# Mutating an antibody Fv against a bacterial transcriptional regulator

The target, a transcriptional regulatory protein from Gammaproteobacteria (possibly a single domain): MDKAIVIADHCGLITYVNAEFEQLFGWRSQEIINQPVLTIIPSRFHDAHNIGFSRLVVTEQSLSLNRPFNLVGVKKSGEEFNAVHVFRAIKTNGEWIIGANIFLPNENFVS

The starting antibody Fv: VH: EVQLQESGAELMKPGASVKISCKATGYSVTYSFMEWIKQRPGHSLEWIGEIFASLDYIYYNEKVKGKVTFTADASSNTAYMQLSSLTSEDSAVYYCARSTPYIDYWGQGTTLTVSS VL: DIELTQSPATLSVTPGDSVSLSCRASQSIGENLHWYQQKSHESPRLLIKYASESLSGIPSRFSGSGSGTDFTLSINSVETEDFGVYFCQQDSSRPYTFGGGTKLDIK

This is the structural model for those sequences.
């Protein structure tokens, strides 16, 4: 399976997902577009996510970009799973847009 | 399976313009980063820049600003690089490549020859 | 711009030899360093990502190490298919840059 892709706007709302994302998380794009990115993050991590996202937007500093992180995602079913996330961010028309490539660690060297 | 198919070799005269295509299969070209890389004979690889078309994002290496233009077309799933005002310094192989952010897939390369 | 300096420029070896190729960055790039192999008349191929991470389909004789400014690609027991040019590349900051390459030749 190729990498799952999710893109969120500066408000943290999902604006795009690909077919691999749909298979991996169980959401159809029509169901998840315009939903908070928090929807795929376990609730116990929502505060940490919101702090990290706000820090990027305010300070334009990113310690998480272009490098792999092992993170826990949650599927539509409620099942939690570990996956590798590689984040990229761009600033376009004055707004930050953040995307992630997400894949399962069993096919690659995992740190 | 991800594949990147570039347009065929080009023989051009100085001062002309050329448009190199890069057709993607197996993924959406406009919802991913596409890198463009130049390799002159006997030289290393030179990063030209990147495009993320669905977000209207383009970054050109300052060394080529004004020389190149990136575009992409979602309906044909094809990225393009146009080179203008060609000189012999533009003679090279040009690669398109997908990144995440390391480059995981390369096109086969397009050889451009600019001769007087 | 971040300059990547590869050494040596050419390395002549006999199949079965083990070799190390150096890449040095002009400033710290953490582990944002990737290695590519380019054989004659071919596109580059990714060998190692993030300085040391292996890839499915790449022979285990290839390994990478380093962080910050000093990086090494190691090839244990070089095979005839390994001859070609090896490039390092950084994506720590734009513009992304490549090293000058190390040509691995048969002795």
């Amino acid at each position: 399976m190729d990498k799952a892709i999710v893109i969120a706007d500066h408000c943290g709302l999902i604006t795009y997902v690909n077919a691999e994302f749909e298979q991996l998380f169980g959401w159809r794009s029509q169901e998840i577009i315009n939903q908070p990115v928090l929807t795929i993050i376990p609730s116990r991590f929502h505060d940490a996510h919101n702090i990290g996202f706000s820090r990027l937007v305010v300070t334009e500093q990113s310690l998480s970009l272009n490098r792999p992180f092992n993170l826990v995602g949650v599927k539509k079913s409620g099942e939690e799973f570990n996956a590798v996330h590689v984040f990229r961010a761009i600033k376009t028309n004055g707004e930050w847009i953040i995307g992630a490539n997400i894949f399962l660690p069993n096919e690659n060297f995992v740190s | 399976e991800v594949q990147l198919q570039e347009s065929g070799a080009e023989l051009m005269k100085p001062g002309a313009s050329v448009k190199i295509s890069c057709k993607a299969t197996g993924y959406s070209v406009t919802y991913s980063f596409m890198e463009w890389i130049k390799q002159r004979p006997g030289h290393s690889l030179e990063w030209i820049g990147e495009i993320f078309a669905s977000l209207d994002y383009i970054y050109y290496n300052e060394k080529v600003k004004g020389k190149v233009t990136f575009t992409a077309d979602a309906s044909s799933n094809t990225a393009y690089m146009q080179l203008s005002s060609l000189t012999s310094e533009d003679s090279a192989v040009y690669y398109c490549a997908r990144s995440t952010p390391y480059i995981d897939y390369w096109g086969q390369g397009t050889t451009l020859t600019v001769s007087s | 711009d971040i300059e990547l300096t590869q050494s040596p420029a050419t390395l002549s070896v006999t199949p079965g030899d083990s070799v190390s190729l150096s890449c040095r960055a002009s400033q710290s790039i953490g582990e944002n360093l990737h290695w590519y192999q380019q054989k004659s008349h071919e596109s580059p191929r990714l060998l190692i990502k993030y300085a040391s991470e292996s890839l499915s389909g790449i022979p285990s004789r290839f390994s990478g190490s380093g962080s910050g400014t000093d990086f090494t690609l190691s090839i244990n027991s070089v095979e005839t298919e390994d001859f070609g040019v090896y490039f390092c590349q950084q994506d720590s900051s734009r513009p992304y840059t490549f090293g000058g390459g190390t040509k691995l030749d048969i002795k």

The site combines target strands, carrying Ile7, Tyr16, Val86, Arg88, Ile90, Ile97 and Asn101, with loops carrying Asp2, Lys3, Asn66, Pro68 and Phe109. Antibody residues are marked heavy or light and numbered sequentially along each chain; unmarked residues are the target's.

All structures and binding changes here are computed, and none is confirmed by measurement. Each variant is compared with the baseline, the best design so far.

## The Asn66 loop and Lys3

Is light Tyr50Trp worth synthesizing for tighter binding?

Prediction: yes, likely worth it. In CDR-L2, tyrosine rests against Pro68. Tryptophan keeps that contact, reaches Val86 and hydrogen-bonds to the Asn66 backbone. The larger ring probably covers more nonpolar surface, outweighing a lost hydrogen bond from light Tyr96 to Arg88. This becomes the baseline.

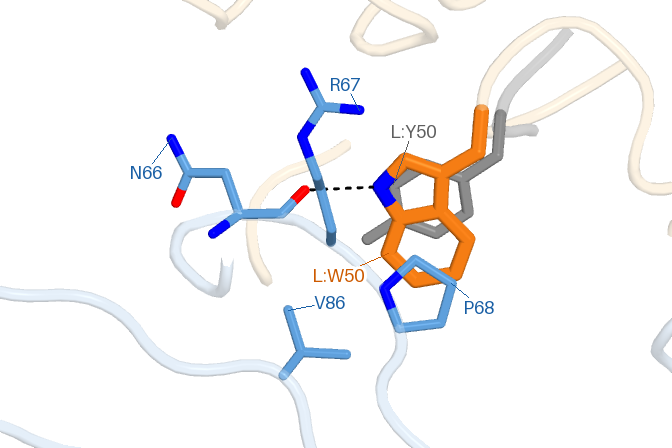
Light Tyr50Trp beside Asn66, Pro68 and Val86, with the old side chain gray, the new one orange and target residues blue. Throughout, dashed lines are the polar contacts of just the one model drawn; the discussion ignores those that don't recur across predictions.

How does heavy Tyr102Glu affect binding?

Prediction: essentially unaltered binding. A CDR-H3 hydrogen bond to Lys3 becomes a salt bridge, but light Lys49 now sits near that same positive charge, and light Trp50 loses its hydrogen bond. These changes may cancel, and the baseline stays.

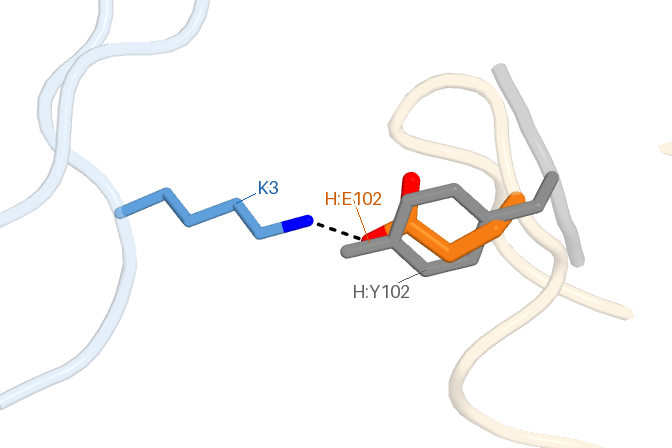
Heavy Tyr102Glu beside Lys3.

What is the net effect of heavy Asp56Ser/heavy Thr100Asn/light Ile29Asn?

Prediction: a net loss in binding. Heavy Asn100 hydrogen-bonds to Lys3 and Asn101 but lacks threonine's snug fit against them, and the salt bridge from heavy Glu35 to Arg88 disappears. The other mutated positions hardly meet the target, though that does not clear them.

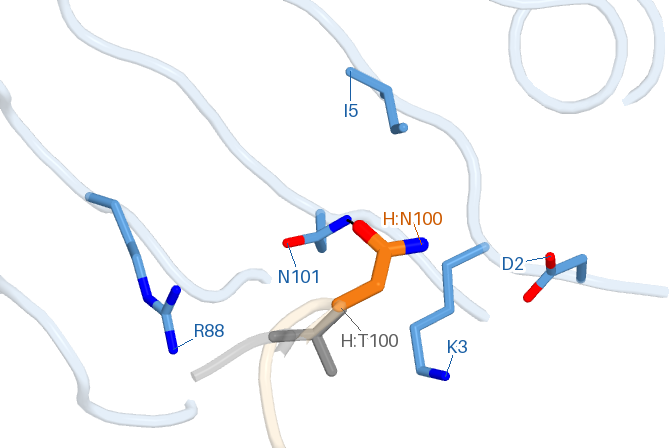
Heavy Thr100Asn among Asp2, Lys3, Arg88 and Asn101.

## The Ile90 patch and Tyr16

Is heavy Tyr57Phe worth making?

Prediction: no, it probably binds far worse. Either ring lies against Ile90, yet the pose shifts, heavy Phe33 leaves Ile90 and light Trp50 loses its hydrogen bond. The contacts do not explain why removing this CDR-H2 hydroxyl costs so much.

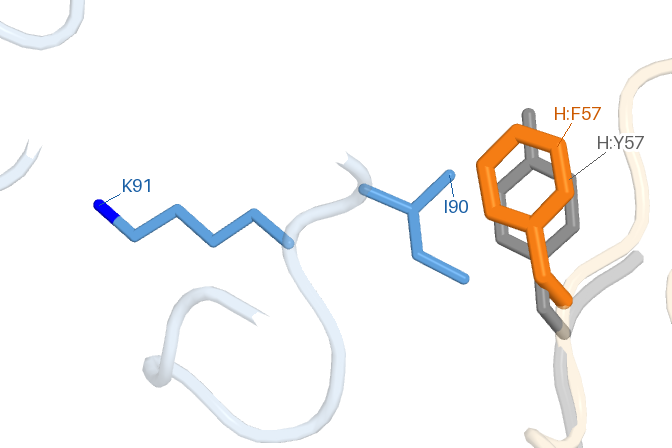
Heavy Tyr57Phe beside Ile90 and Lys91.

What does heavy Phe33Gln/heavy Pro101Glu/light Glu53Val mean for binding?

Prediction: greatly reduced binding, with no reliable placement on the target. In the baseline, heavy Phe33 leans on Arg88 and Ile90, heavy Pro101 nestles against Asn66, Val86 and Arg88, and light Glu53 only grazes the target. Polar replacements for the two rings plausibly undo central packing.

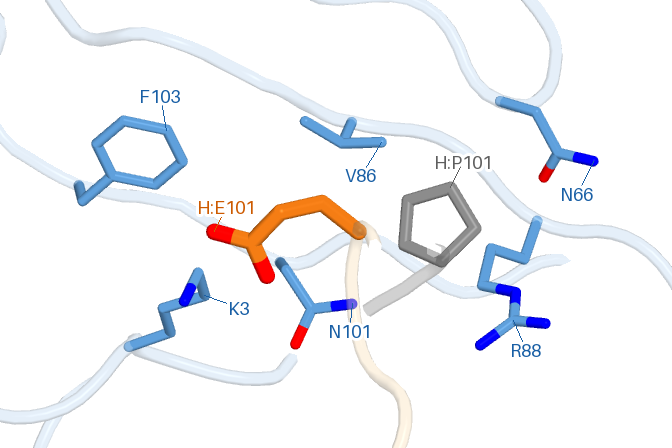
Heavy Pro101Glu, overlaid on the baseline pose, near Asn66, Val86 and Arg88.

Where does heavy Tyr31Trp/heavy Tyr102Glu/light Ser54Arg leave binding overall?

Prediction: a net gain. In CDR-H1, heavy Trp31 adds Ile7 to tyrosine's contact with Tyr16. Heavy Glu102 pairs with Lys3, while light Arg54 gives up serine's faint touch on Phe109. Because the glutamate alone changes little, wider hydrophobic coverage is a plausible cause, though no variant isolates it. All three mutations enter the baseline.

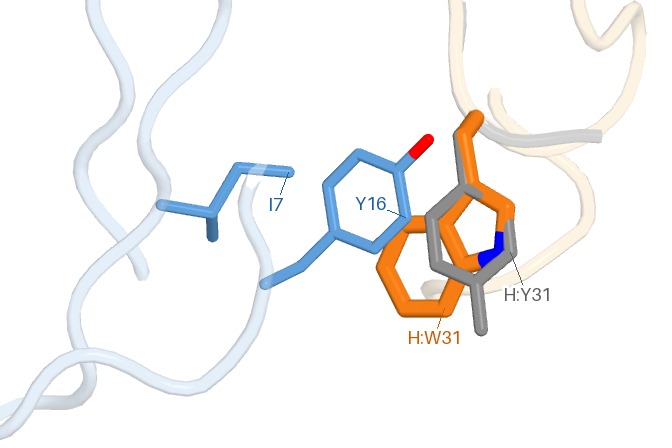
Heavy Tyr31Trp beside Ile7 and Tyr16.

## The light-chain contacts and the heavy loops

Does heavy Ser28Asn/light Asn32Arg/light Glu53Ile merit synthesis?

Prediction: no, binding is probably far weaker, and the complex cannot be modelled with confidence. Light Asn32 normally hydrogen-bonds to the Asn66 backbone, a short reach that may not suit arginine. Heavy Ser28 skims Tyr16 and light Glu53 meets Phe109, so either could also contribute.

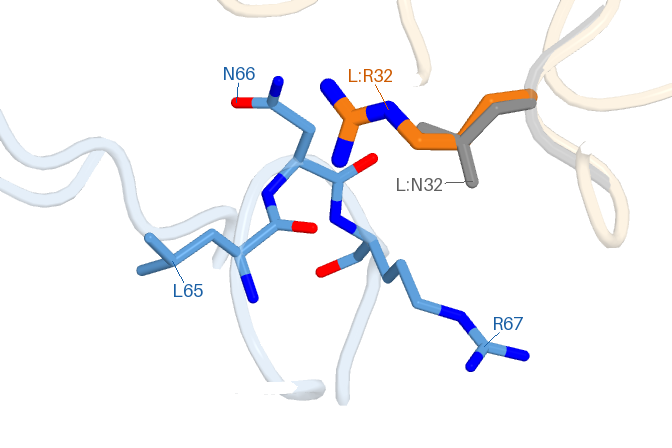
Light Asn32Arg, overlaid on the baseline pose, near Leu65, Asn66 and Arg67.

What is the binding consequence of heavy Trp31Tyr/light Asp91Gly/light Tyr96Leu?

Prediction: sharply reduced binding and no dependable pose. The variant shrinks the ring covering Ile7 and Tyr16 and alters CDR-L3, where light Asp91 makes a backbone hydrogen bond with Asn66 and light Tyr96 brushes Arg88. Earlier baselines dock with heavy Tyr31, which casts suspicion on the light mutations.

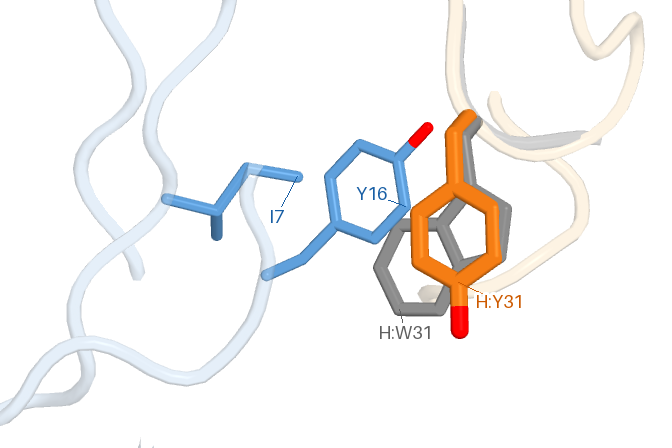
Heavy Trp31Tyr beside Ile7 and Tyr16.

What is the net result of heavy Leu55Met/heavy Pro101Thr/heavy Glu102Lys?

Prediction: a large loss, with the binding mode unresolved. Heavy Leu55 ordinarily fits against Ile90 and Ile97, and heavy Pro101 against Val86 and Arg88. Besides changing both shapes, the variant puts a positive charge where glutamate pairs with Lys3, which may cause repulsion.

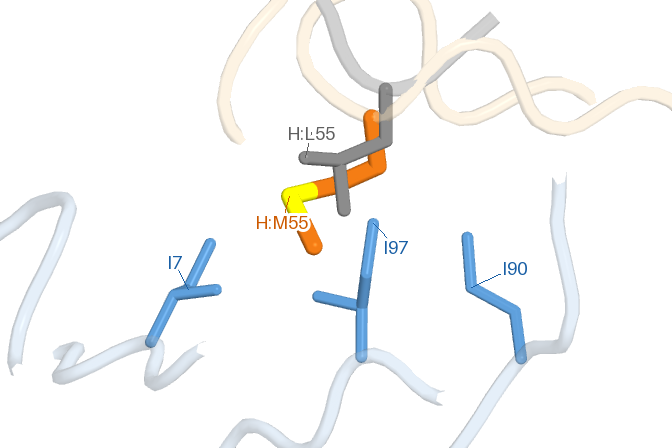
Heavy Leu55Met, overlaid on the baseline pose, near Ile7, Ile90 and Ile97.

## Around Arg88

Is heavy Asp56Ile/heavy Ser99Glu/light Glu53Val worth synthesizing?

Prediction: probably not; binding looks unchanged. Heavy Glu99 replaces serine's hydrogen bonding to Arg88 with a salt bridge, but heavy Glu35, heavy Glu50 and heavy Phe33 lose their hold on that arginine. The new acid seems to displace partners rather than add one. Heavy Ile56 gains a backbone hydrogen bond with Thr92, and light Val53 still meets Phe109. The baseline stays.

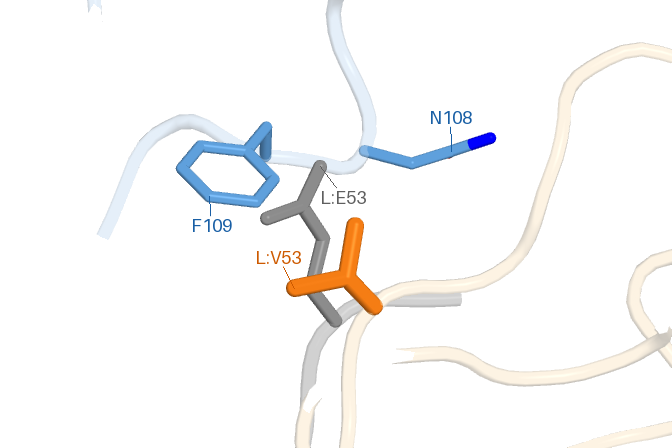
Light Glu53Val beside Asn108 and Phe109.

How does binding respond to heavy Phe33Asp/heavy Thr100Gln/light Trp50Phe?

Prediction: greatly reduced binding, without a trustworthy structure. Aspartate could attract Arg88 but cannot cover Ile90 as phenylalanine does. Glutamine lengthens the side chain beside Lys3 and Asn101, and the ring over Pro68 and Val86 shrinks. Any of these could be responsible.

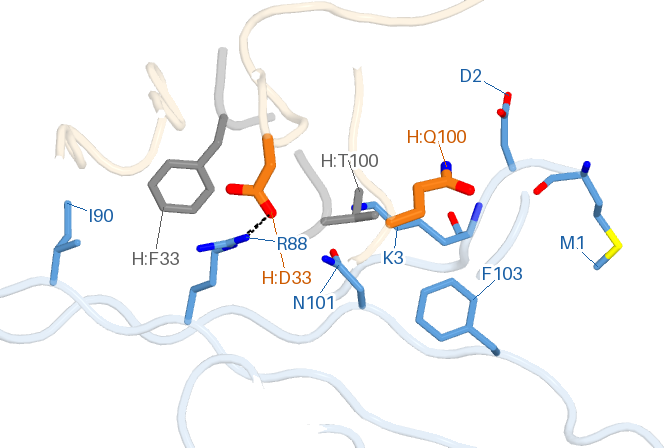
Heavy Thr100Gln and heavy Phe33Asp near Lys3, Arg88, Ile90 and Asn101.

On balance, what does heavy Trp31Asp/heavy Pro101His/light Trp50Tyr do?

Prediction: a large net loss, leaving the docking uncertain. Both tryptophans go, presumably uncovering Ile7 and Val86, and histidine may crowd the space proline fills beside Arg88.

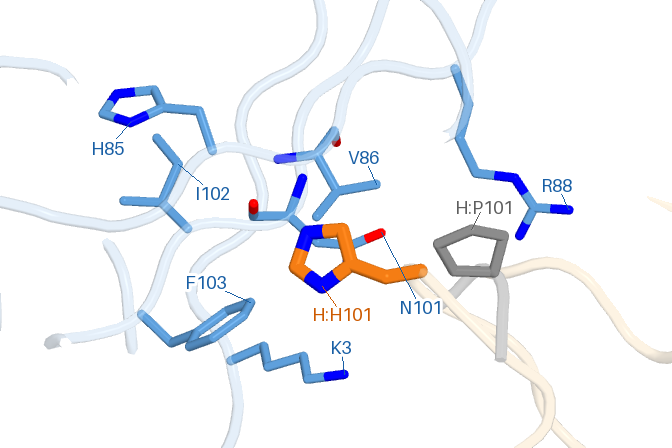
Heavy Pro101His, overlaid on the baseline pose, near Val86, Arg88 and Asn101.

Is heavy Thr100Tyr a candidate for tighter binding?

Prediction: no, it probably binds far worse, and no convincing pose emerges. Threonine hydrogen-bonds to Lys3 while tucking against it and Asn101. This single mutation suggests there is too little room for an aromatic ring.

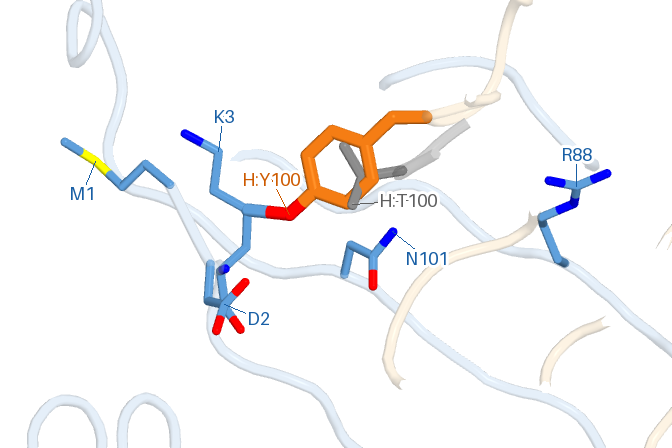
Heavy Thr100Tyr among Asp2, Lys3, Arg88 and Asn101.

What happens to binding with light Tyr96Arg?

Prediction: it falls steeply, with no credible complex. Tyrosine only brushes Asn66 and Arg88, but light Arg94 already lies near Arg88. Another positive charge there may repel it or compete for its glutamate partners.

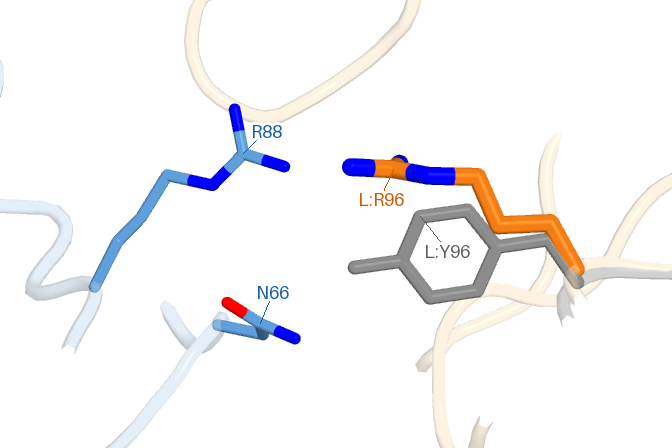
Light Tyr96Arg, overlaid on the baseline pose, near Asn66 and Arg88.

## The hydrophobic strands and CDR-H3

What is the net effect of heavy Trp31Asp/heavy Phe33Asn/light Glu53Phe?

Prediction: a large loss in binding, with no clear placement. Small polar residues replace the rings covering Ile7, Tyr16, Arg88 and Ile90, probably stripping away hydrophobic contact. Any effect of the new ring near Phe109 cannot be separated out.

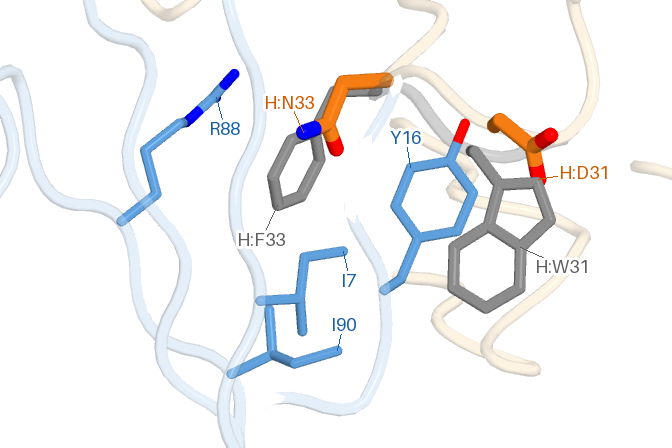
Heavy Trp31Asp/heavy Phe33Asn, overlaid on the baseline pose, near Ile7, Tyr16, Arg88 and Ile90.

Is heavy Tyr57Met worth making?

Prediction: no, binding is probably far weaker, and the pose is unreliable. Methionine could in principle contact Ile90 as tyrosine does. Since phenylalanine also fares badly, hydrophobicity alone appears insufficient here.

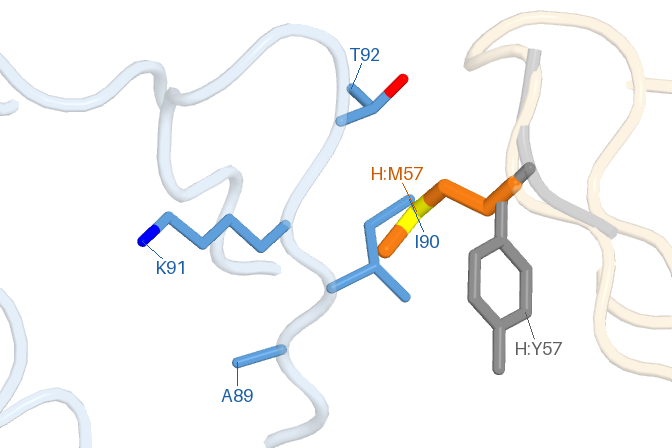
Heavy Tyr57Met, overlaid on the baseline pose, near Ile90, Lys91 and Thr92.

What does heavy Thr100Lys mean for binding?

Prediction: greatly reduced binding and no settled pose. Lysine puts a long, positive side chain where threonine fits against Lys3 and Asn101. Repulsion may contribute, but every replacement tried here is larger than threonine, making crowding the likelier shared explanation.

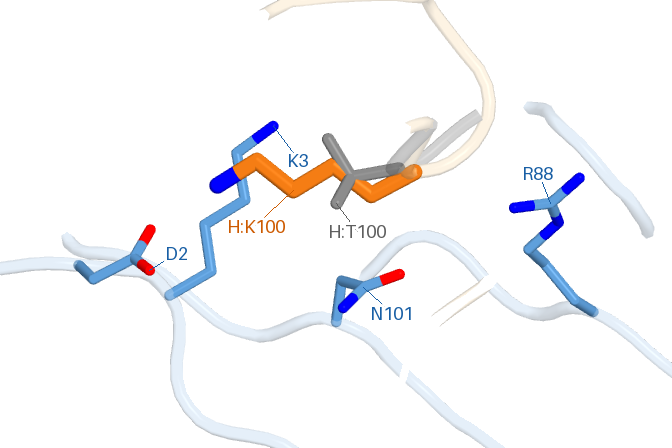
Heavy Thr100Lys among Asp2, Lys3, Arg88 and Asn101.

## The whole interface

The best design carries heavy Tyr31Trp/heavy Tyr102Glu/light Tyr50Trp/light Ser54Arg. It is predicted to bind far better than the start, with a moderately confident interface.

Its sequence: VH: EVQLQESGAELMKPGASVKISCKATGYSVTWSFMEWIKQRPGHSLEWIGEIFASLDYIYYNEKVKGKVTFTADASSNTAYMQLSSLTSEDSAVYYCARSTPEIDYWGQGTTLTVSS VL: DIELTQSPATLSVTPGDSVSLSCRASQSIGENLHWYQQKSHESPRLLIKWASERLSGIPSRFSGSGSGTDFTLSINSVETEDFGVYFCQQDSSRPYTFGGGTKLDIK

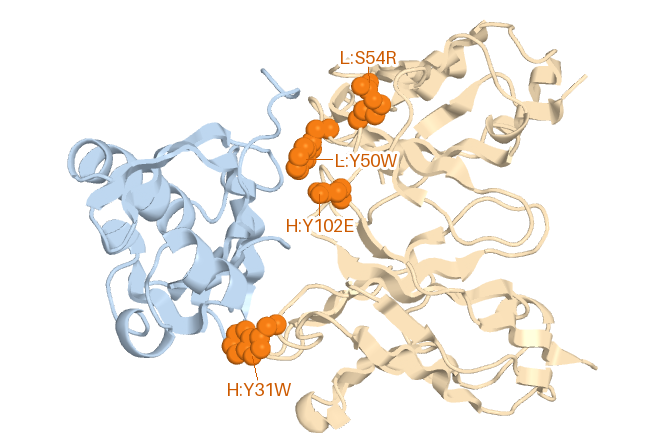
The final complex, target pale blue and binder pale orange, with side chains that differ from the start as orange spheres.

The predictions favor broad rings over this target's nonpolar patches: tryptophan at light 50 for Pro68 and Val86 and, less certainly, at heavy 31 for Ile7 and Tyr16. Around Ile90 they favor keeping heavy Phe33, heavy Leu55 and especially heavy Tyr57. CDR-H3 appears to need compact residues, with heavy Thr100 best supported and heavy Pro101 tested only in combinations.

The modelled polar contacts pair Arg88 with heavy Glu35, heavy Glu50 and heavy Ser99, Lys3 with heavy Glu102, Asp2 with heavy Arg98, and Asn66 with light Asn32 and light Asp91. Extra salt bridges alone bring no evident predicted gain. The changes to avoid are bulk at heavy 100, added positive charge near Lys3 or Arg88, and small polar replacements for the aromatic contacts.